# Reshaping a minibinder's interface with glyoxalase

The target is glyoxalase: MSTTPPATPAQYPPHPLAQKDHTGKHPSATSHLRLARPSRDLVAAERFYVEGLGLKVLFRKKHNHHRHNHNDNNEDEENELLMLGFPGAAWHLELVNVNTDNEIKPTPTEEDLLVLYVDGEIDPVVIKRLVEADGTRVTARNPYWEQWGVTVADPDGYRVVLSQRGWVNQFLKTCSIS

The starting design was a 68-residue minibinder: MADPGLKKKFEKMEKLVEKAKGASPEDKKKLKSEILKVDLEVMVKFKKTMSYEEHEYANQLYNELMHL

A model of the two together, with the target as the first chain:
Amino acid sequence: MSTTPPATPAQYPPHPLAQKDHTGKHPSATSHLRLARPSRDLVAAERFYVEGLGLKVLFRKKHNHHRHNHNDNNEDEENELLMLGFPGAAWHLELVNVNTDNEIKPTPTEEDLLVLYVDGEIDPVVIKRLVEADGTRVTARNPYWEQWGVTVADPDGYRVVLSQRGWVNQFLKTCSIS
Amino acid sequence: MADPGLKKKFEKMEKLVEKAKGASPEDKKKLKSEILKVDLEVMVKFKKTMSYEEHEYANQLYNELMHL
Repeated sequence: MSTTPPATPAQYPPHPLAQKDHTGKHPSATSHLRLARPSRDLVAAERFYVEGLGLKVLFRKKHNHHRHNHNDNNEDEENELLMLGFPGAAWHLELVNVNTDNEIKPTPTEEDLLVLYVDGEIDPVVIKRLVEADGTRVTARNPYWEQWGVTVADPDGYRVVLSQRGWVNQFLKTCSIS
Repeated sequence: MADPGLKKKFEKMEKLVEKAKGASPEDKKKLKSEILKVDLEVMVKFKKTMSYEEHEYANQLYNELMHL
């Protein structure tokens, strides 16, 4: 008698929702980051983040009129959802549109920032694409962001900062150790 | 505005915006490409010393043209 080998998940491209959280009960340096925000218009947001910023759609949930069952409870959920990011990165952006009788609206402040350090001069075509994709250049409240980069509001008013600086998380340096 | 070089860049951006207000879609495309070059020069040469109000004005002119 032979045993059936288990399915081999490595044969598929990583599904956005198949990304594992890292092991253990505590967040760690290798924990995957999800940033979740409401959105008024996922089509507009997708244009901004994909056409403008160059993210990829990692997952999409839309309302589906597949079936109407007799046994449906009340109120179907009408939430739509969009996950965006760079494939293989340890982070992604999730946008949720709640457009039924339960309204969650974007309420960004000027300090709600998504910052990407590009470590070098920003290609002006990126800024052009963001603004053409329904973005608006805004002046960051903290002048540091303006001095080192450009801030663009997305269609929901959330701010993306492109910073020309580089960044690496490091411990506070005490003495040199090889 | 204190820096004459920055003043010159803002004057160029202002002229581009004014030209675009009555321009054909094809001419608007060209003017949008021109403001990218001026904006790049501002980013490289001036942004670290510009005031908040100067940053705000540059952003205003850029948005105005790009949304026409």

All structures and binding effects described here are computed predictions, not experimental measurements.

## Helix 3 and its neighbors

The first variant combined K48R in the binder's helix 2 with N59R in helix 3, and it ranked far lower than the starting design. K48 had rested against target W148, while N59 had hydrogen-bonded to target R137, T139 and the backbone of V138. The variant could not be placed reliably on the target. An arginine beside target R137 may have been repelled, though neither substitution was tested alone. The starting design remained the current lead.

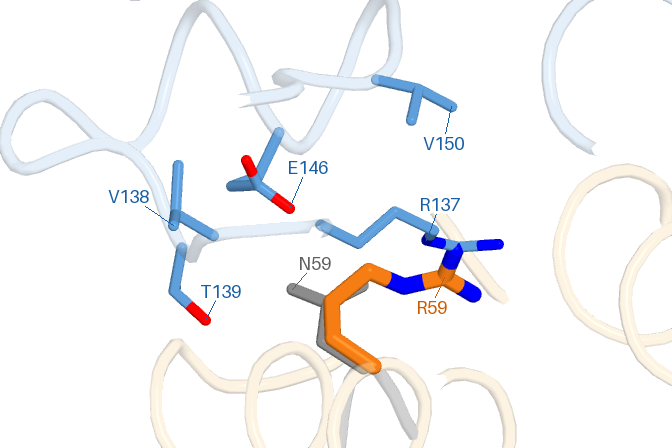
N59R laid onto the earlier pose near target R137, V138 and T139, with the old side chain gray, the new one orange and target residues blue. Each close-up shows one of several predicted models, with close polar atoms joined by dashes; only those that persist from model to model count as bonds in the text.

Y62L, further along helix 3, was computed to be strongly unfavorable. The tyrosine had lain against target I127, V131 and R137 and hydrogen-bonded to the backbone of K128. Leucine is shorter and has no hydroxyl, which may explain why no dependable binding arrangement emerged.

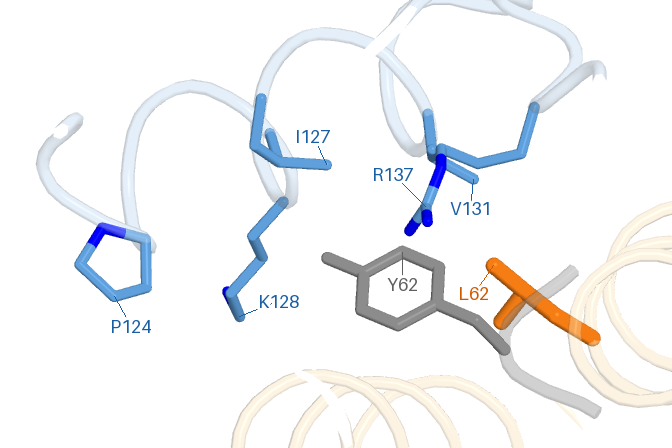
Y62L beside target I127, K128, V131 and R137.

Pairing Y62L with H67K gave a variant that ranked lower than the current lead. L62 reached only target R137. Near the binder's end, H67 had touched target V131 and bonded to the backbone of G135, but K67 found no lasting partner. Binder L36 picked up target V131 and E132, which may have helped make the drop smaller than with Y62L alone.

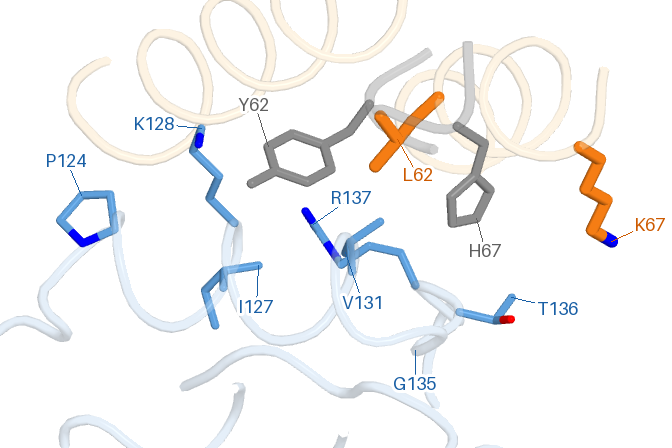
Y62L and H67K with target I127, V131, G135 and R137.

With M66R, the design ranked far lower. This helix 3 methionine had nestled against target K128 and V131, and the variant had no trustworthy placement. A positive charge probably sat poorly between a lysine and a nonpolar valine.

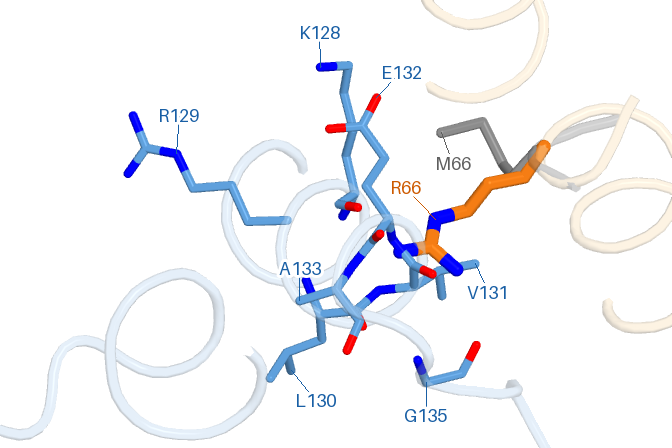
M66R laid onto the earlier pose near target K128, V131 and E132.

N63D, a turn back along the helix, was computed to be highly unfavorable. N63 had contacted target T136 and R137 and hydrogen-bonded to the latter's backbone. Aspartate has nearly the same shape but lacks the amide's hydrogen-bond donor. That loss, or the added charge, could explain why no clear complex was predicted.

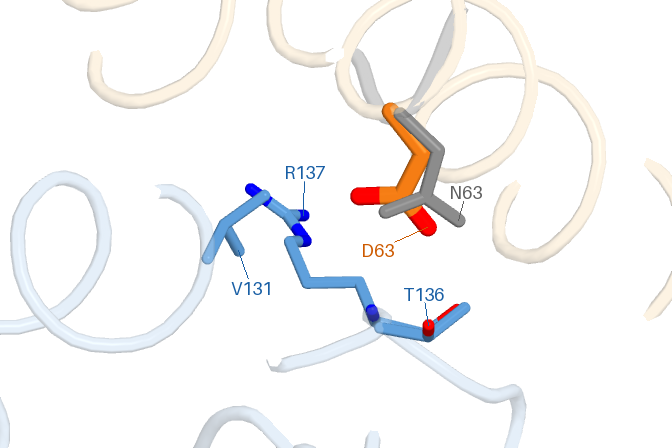
N63D laid onto the earlier pose beside target V131, T136 and R137.

## The shared face of helices 2 and 3

M43V in helix 2 ranked lower than the current lead. Methionine had reached target I127, whereas the shorter, branched valine made no consistent contact, suggesting that length mattered here. The salt bridge from binder K47 to target E146 also disappeared.

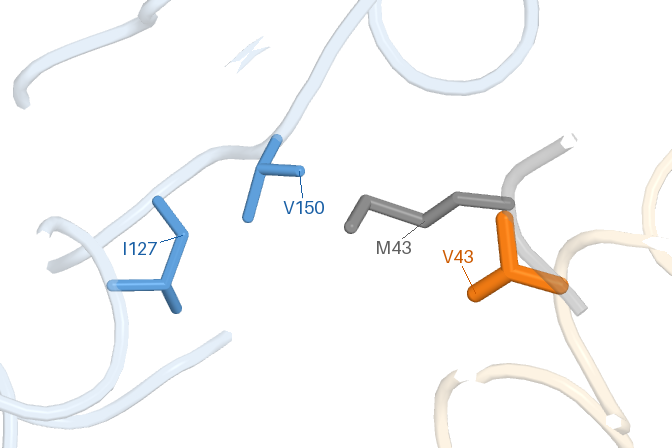
M43V with target I127 and V150.

Back on helix 3, Y62E ranked far lower. The substitution put a carboxylate where an aromatic ring had covered target I127 and V131, and the binder's position became uncertain. Any attraction to nearby target R137 apparently could not replace that nonpolar packing.

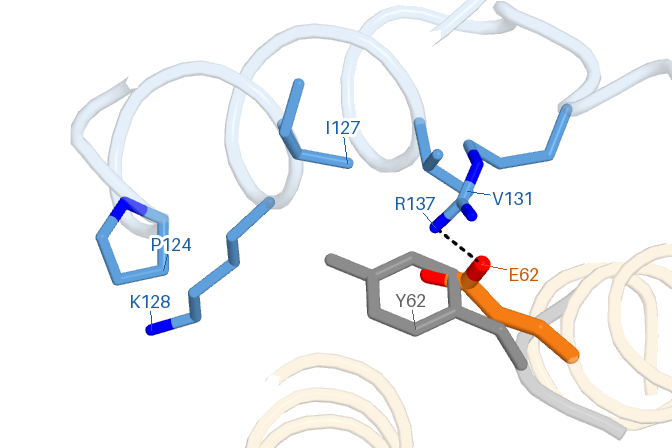
Y62E beside target I127, K128, V131 and R137.

Together, Y52W and Y62L were computed to be very unfavorable. Y52, early in helix 3, had leaned on target T139, and no reliable complex showed what the larger tryptophan did there. Since Y62L alone had fared similarly, this variant said little about position 52.

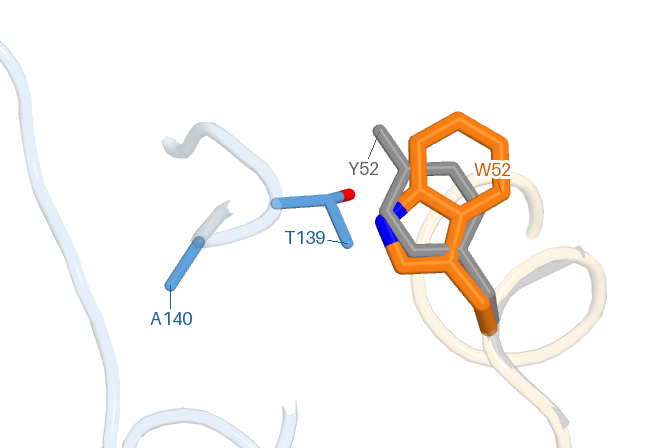
Y52W laid onto the earlier pose near target T139 and A140.

The next variant carried Y52H and N59V and ranked far below the current lead. Both original residues had contacted target T139, and without them the binder found no well-defined seat. Valine cannot make asparagine's side-chain hydrogen bonds, a plausible cause, although the smaller ring at position 52 may have contributed.

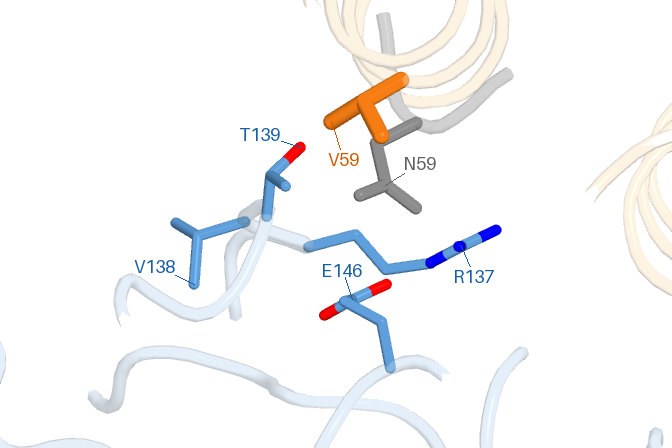
N59V with target R137, V138 and T139.

D39Y with Y62L also ranked far lower. On helix 2, D39's salt bridge to target R137 became a hydrogen bond from tyrosine, while L62 only grazed that arginine. The binder shifted, and its N59 lost a hydrogen bond to the same residue. The pair seemed to loosen the hold on target R137 from several sides.

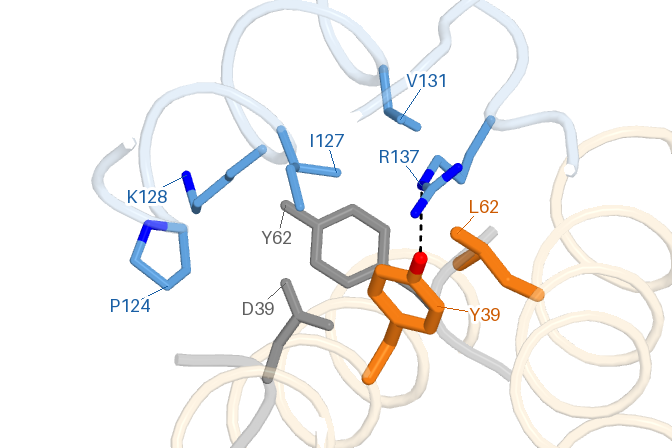
D39Y and Y62L with target I127, V131 and R137.

Combining N63E and M66Y on helix 3 was computed to be strongly unfavorable. The prediction gave no credible arrangement to compare with the old one. Glutamate may have been unable to replace N63's bond to the backbone of target R137, or the rigid tyrosine may have fitted poorly against target K128 and V131.

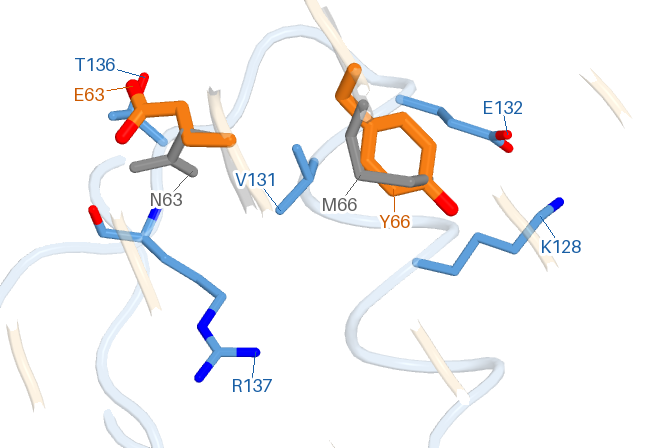
N63E and M66Y laid onto the earlier pose near target K128, V131, T136 and R137.

## Around target R137 and E146

L36W plus N59D ranked about level with the current lead and was not carried forward. On helix 2, W36 kept leucine's contact with target K128 and added P124. D59 formed a salt bridge with target R137 and hydrogen-bonded to T139. Meanwhile, binder K48 and H55 lost touch with target W148 and E146, respectively, so gains and losses may have canceled.

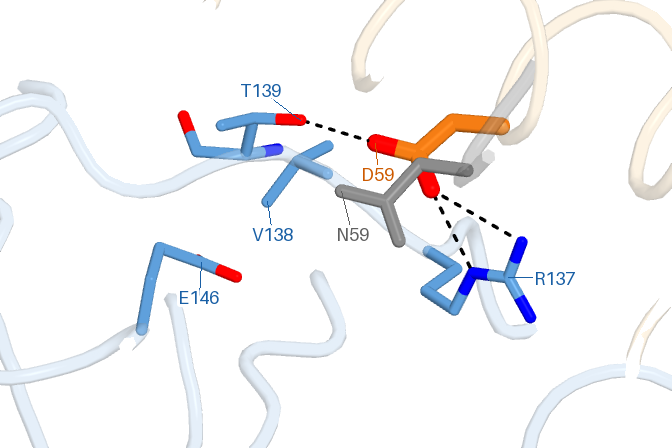
N59D beside target R137, V138 and T139.

V17I with K47R left the ranking essentially unchanged, and neither was kept. Position 17, in helix 1, made no persistent target contact with either side chain. In helix 2, K47 had formed a salt bridge with target E146 and bonded to the backbones of E146 and G149, while R47 simply rested on target Q147. Relief from K47's closeness to the positive target R137 may have offset the lost bonds.

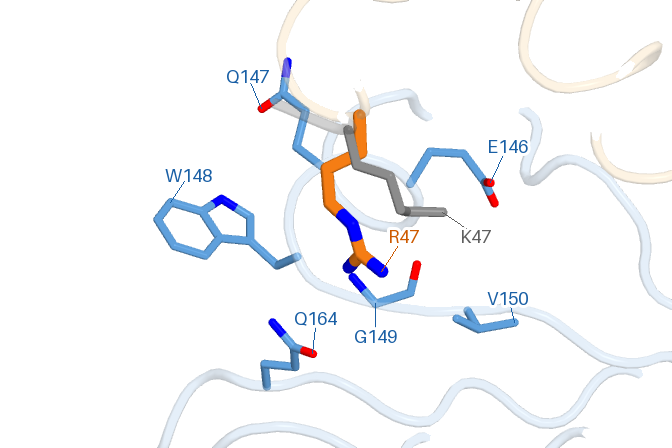
K47R with target E146, Q147 and G149.

On its own, D39Y was computed to be unfavorable. Tyrosine again replaced the salt bridge to target R137 with a hydrogen bond, and binder N59 again lost its bond to that arginine. New contacts between binder H55 and target T139 did not appear to compensate, suggesting that a compact acid suited position 39.

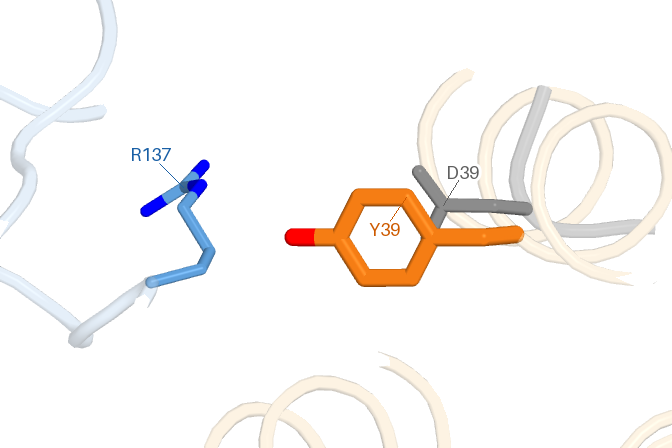
D39Y beside target R137, with the old binder laid onto the new pose.

A variant bearing L36F and M66D ranked far lower. Both original side chains had touched target K128, and the new binder could not be positioned with confidence. Because position 36 had accepted tryptophan in another pairing, suspicion fell on burying aspartate against target V131, though this was not isolated.

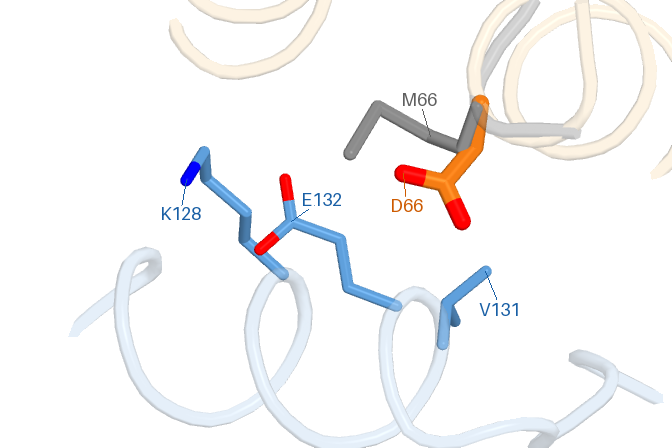
M66D laid onto the earlier pose near target K128, V131 and E132.

The charge reversal K47E was computed to be highly unfavorable. Lysine's salt bridge and backbone bonds were gone, and glutamate merely brushed target E146 and Q147. The arginine variant had lost those bonds with little effect, so repulsion from target E146 seemed a likelier explanation than their absence alone.

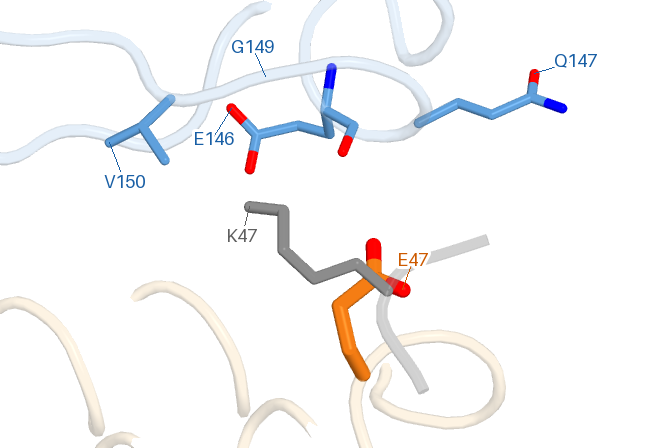
K47E with target E146, Q147 and G149.

H55R in helix 3 ranked higher and became the current lead. Histidine had only rested against target E146, but arginine formed a salt bridge with it and lay against T139, probably helped by its length and positive charge. Elsewhere, binder K32 paired with target E132 and binder E56 hydrogen-bonded to target T139, while binder K47 gave up its own bridge to target E146.

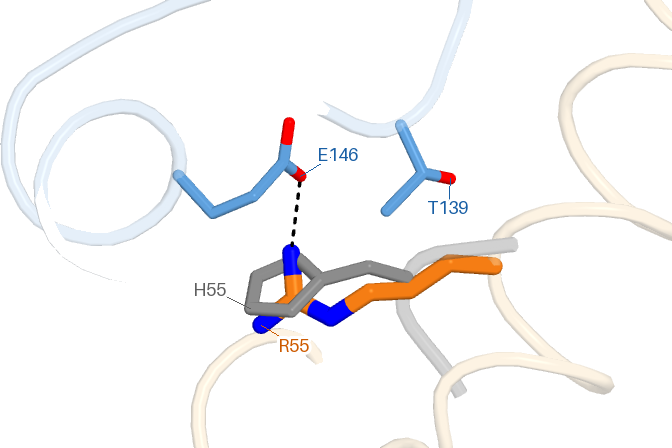
H55R beside target T139 and E146.

## The target's helix and adjoining loop

Added on top of H55R, K29E and H67K were computed to be favorable, and both were kept. In helix 2, K29 had lacked a steady partner, whereas E29 formed a salt bridge with target K128 despite lying near the negative E132. K67 preserved histidine's packing against target V131 and its bond to the G135 backbone, and exchanged a bond to the V131 backbone for one to T136. Either substitution could have driven the gain, and K67 had made no lasting contact when paired earlier with Y62L.

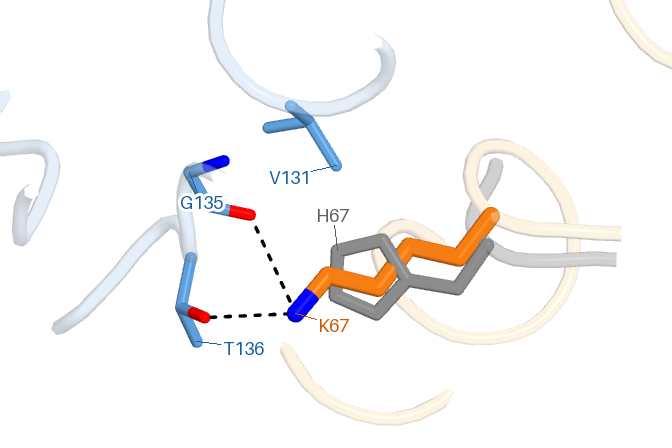
H67K with target V131, G135 and T136.

## What this surface asks of a binder

The best design carried K29E, H55R and H67K, ranked far higher than the start, and had a confidently predicted interface.

Its sequence was: MADPGLKKKFEKMEKLVEKAKGASPEDKEKLKSEILKVDLEVMVKFKKTMSYEEREYANQLYNELMKL

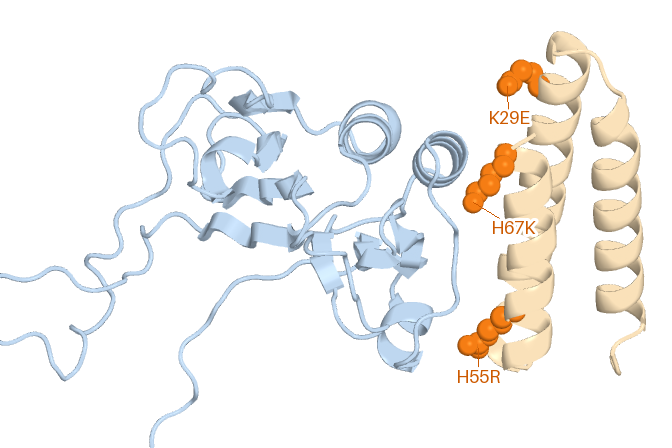
The final complex, with the target pale blue, the binder pale orange and the K29E, H55R and H67K side chains as orange spheres.

The predictions favored an interface carried by binder helix 3, with tyrosine at 62 and methionine at 66 covering the target's I127, K128 and V131 patch. Next to that patch, they favored hydrogen-bonding side chains along the target loop from G135 to T139: asparagine at binder positions 59 and 63, supported by E56 and K67. Aspartate at 59 was tolerated alongside L36W.

Around this center, the predictions favored complementary charges, with binder D39 facing target R137, binder K32 facing target E132 and, as part of a double substitution, binder E29 facing target K128. Arginine was preferred to histidine at 55, although in the final complex it retained only its contact with target T139, so its salt bridge may not explain the benefit.

The predictions argued against leucine or glutamate at binder position 62, charge at 66, an acid at 63 and tyrosine at 39. They also disfavored valine at 43 and glutamate at 47 in the starting design, even though neither position made a steady contact in the final complex.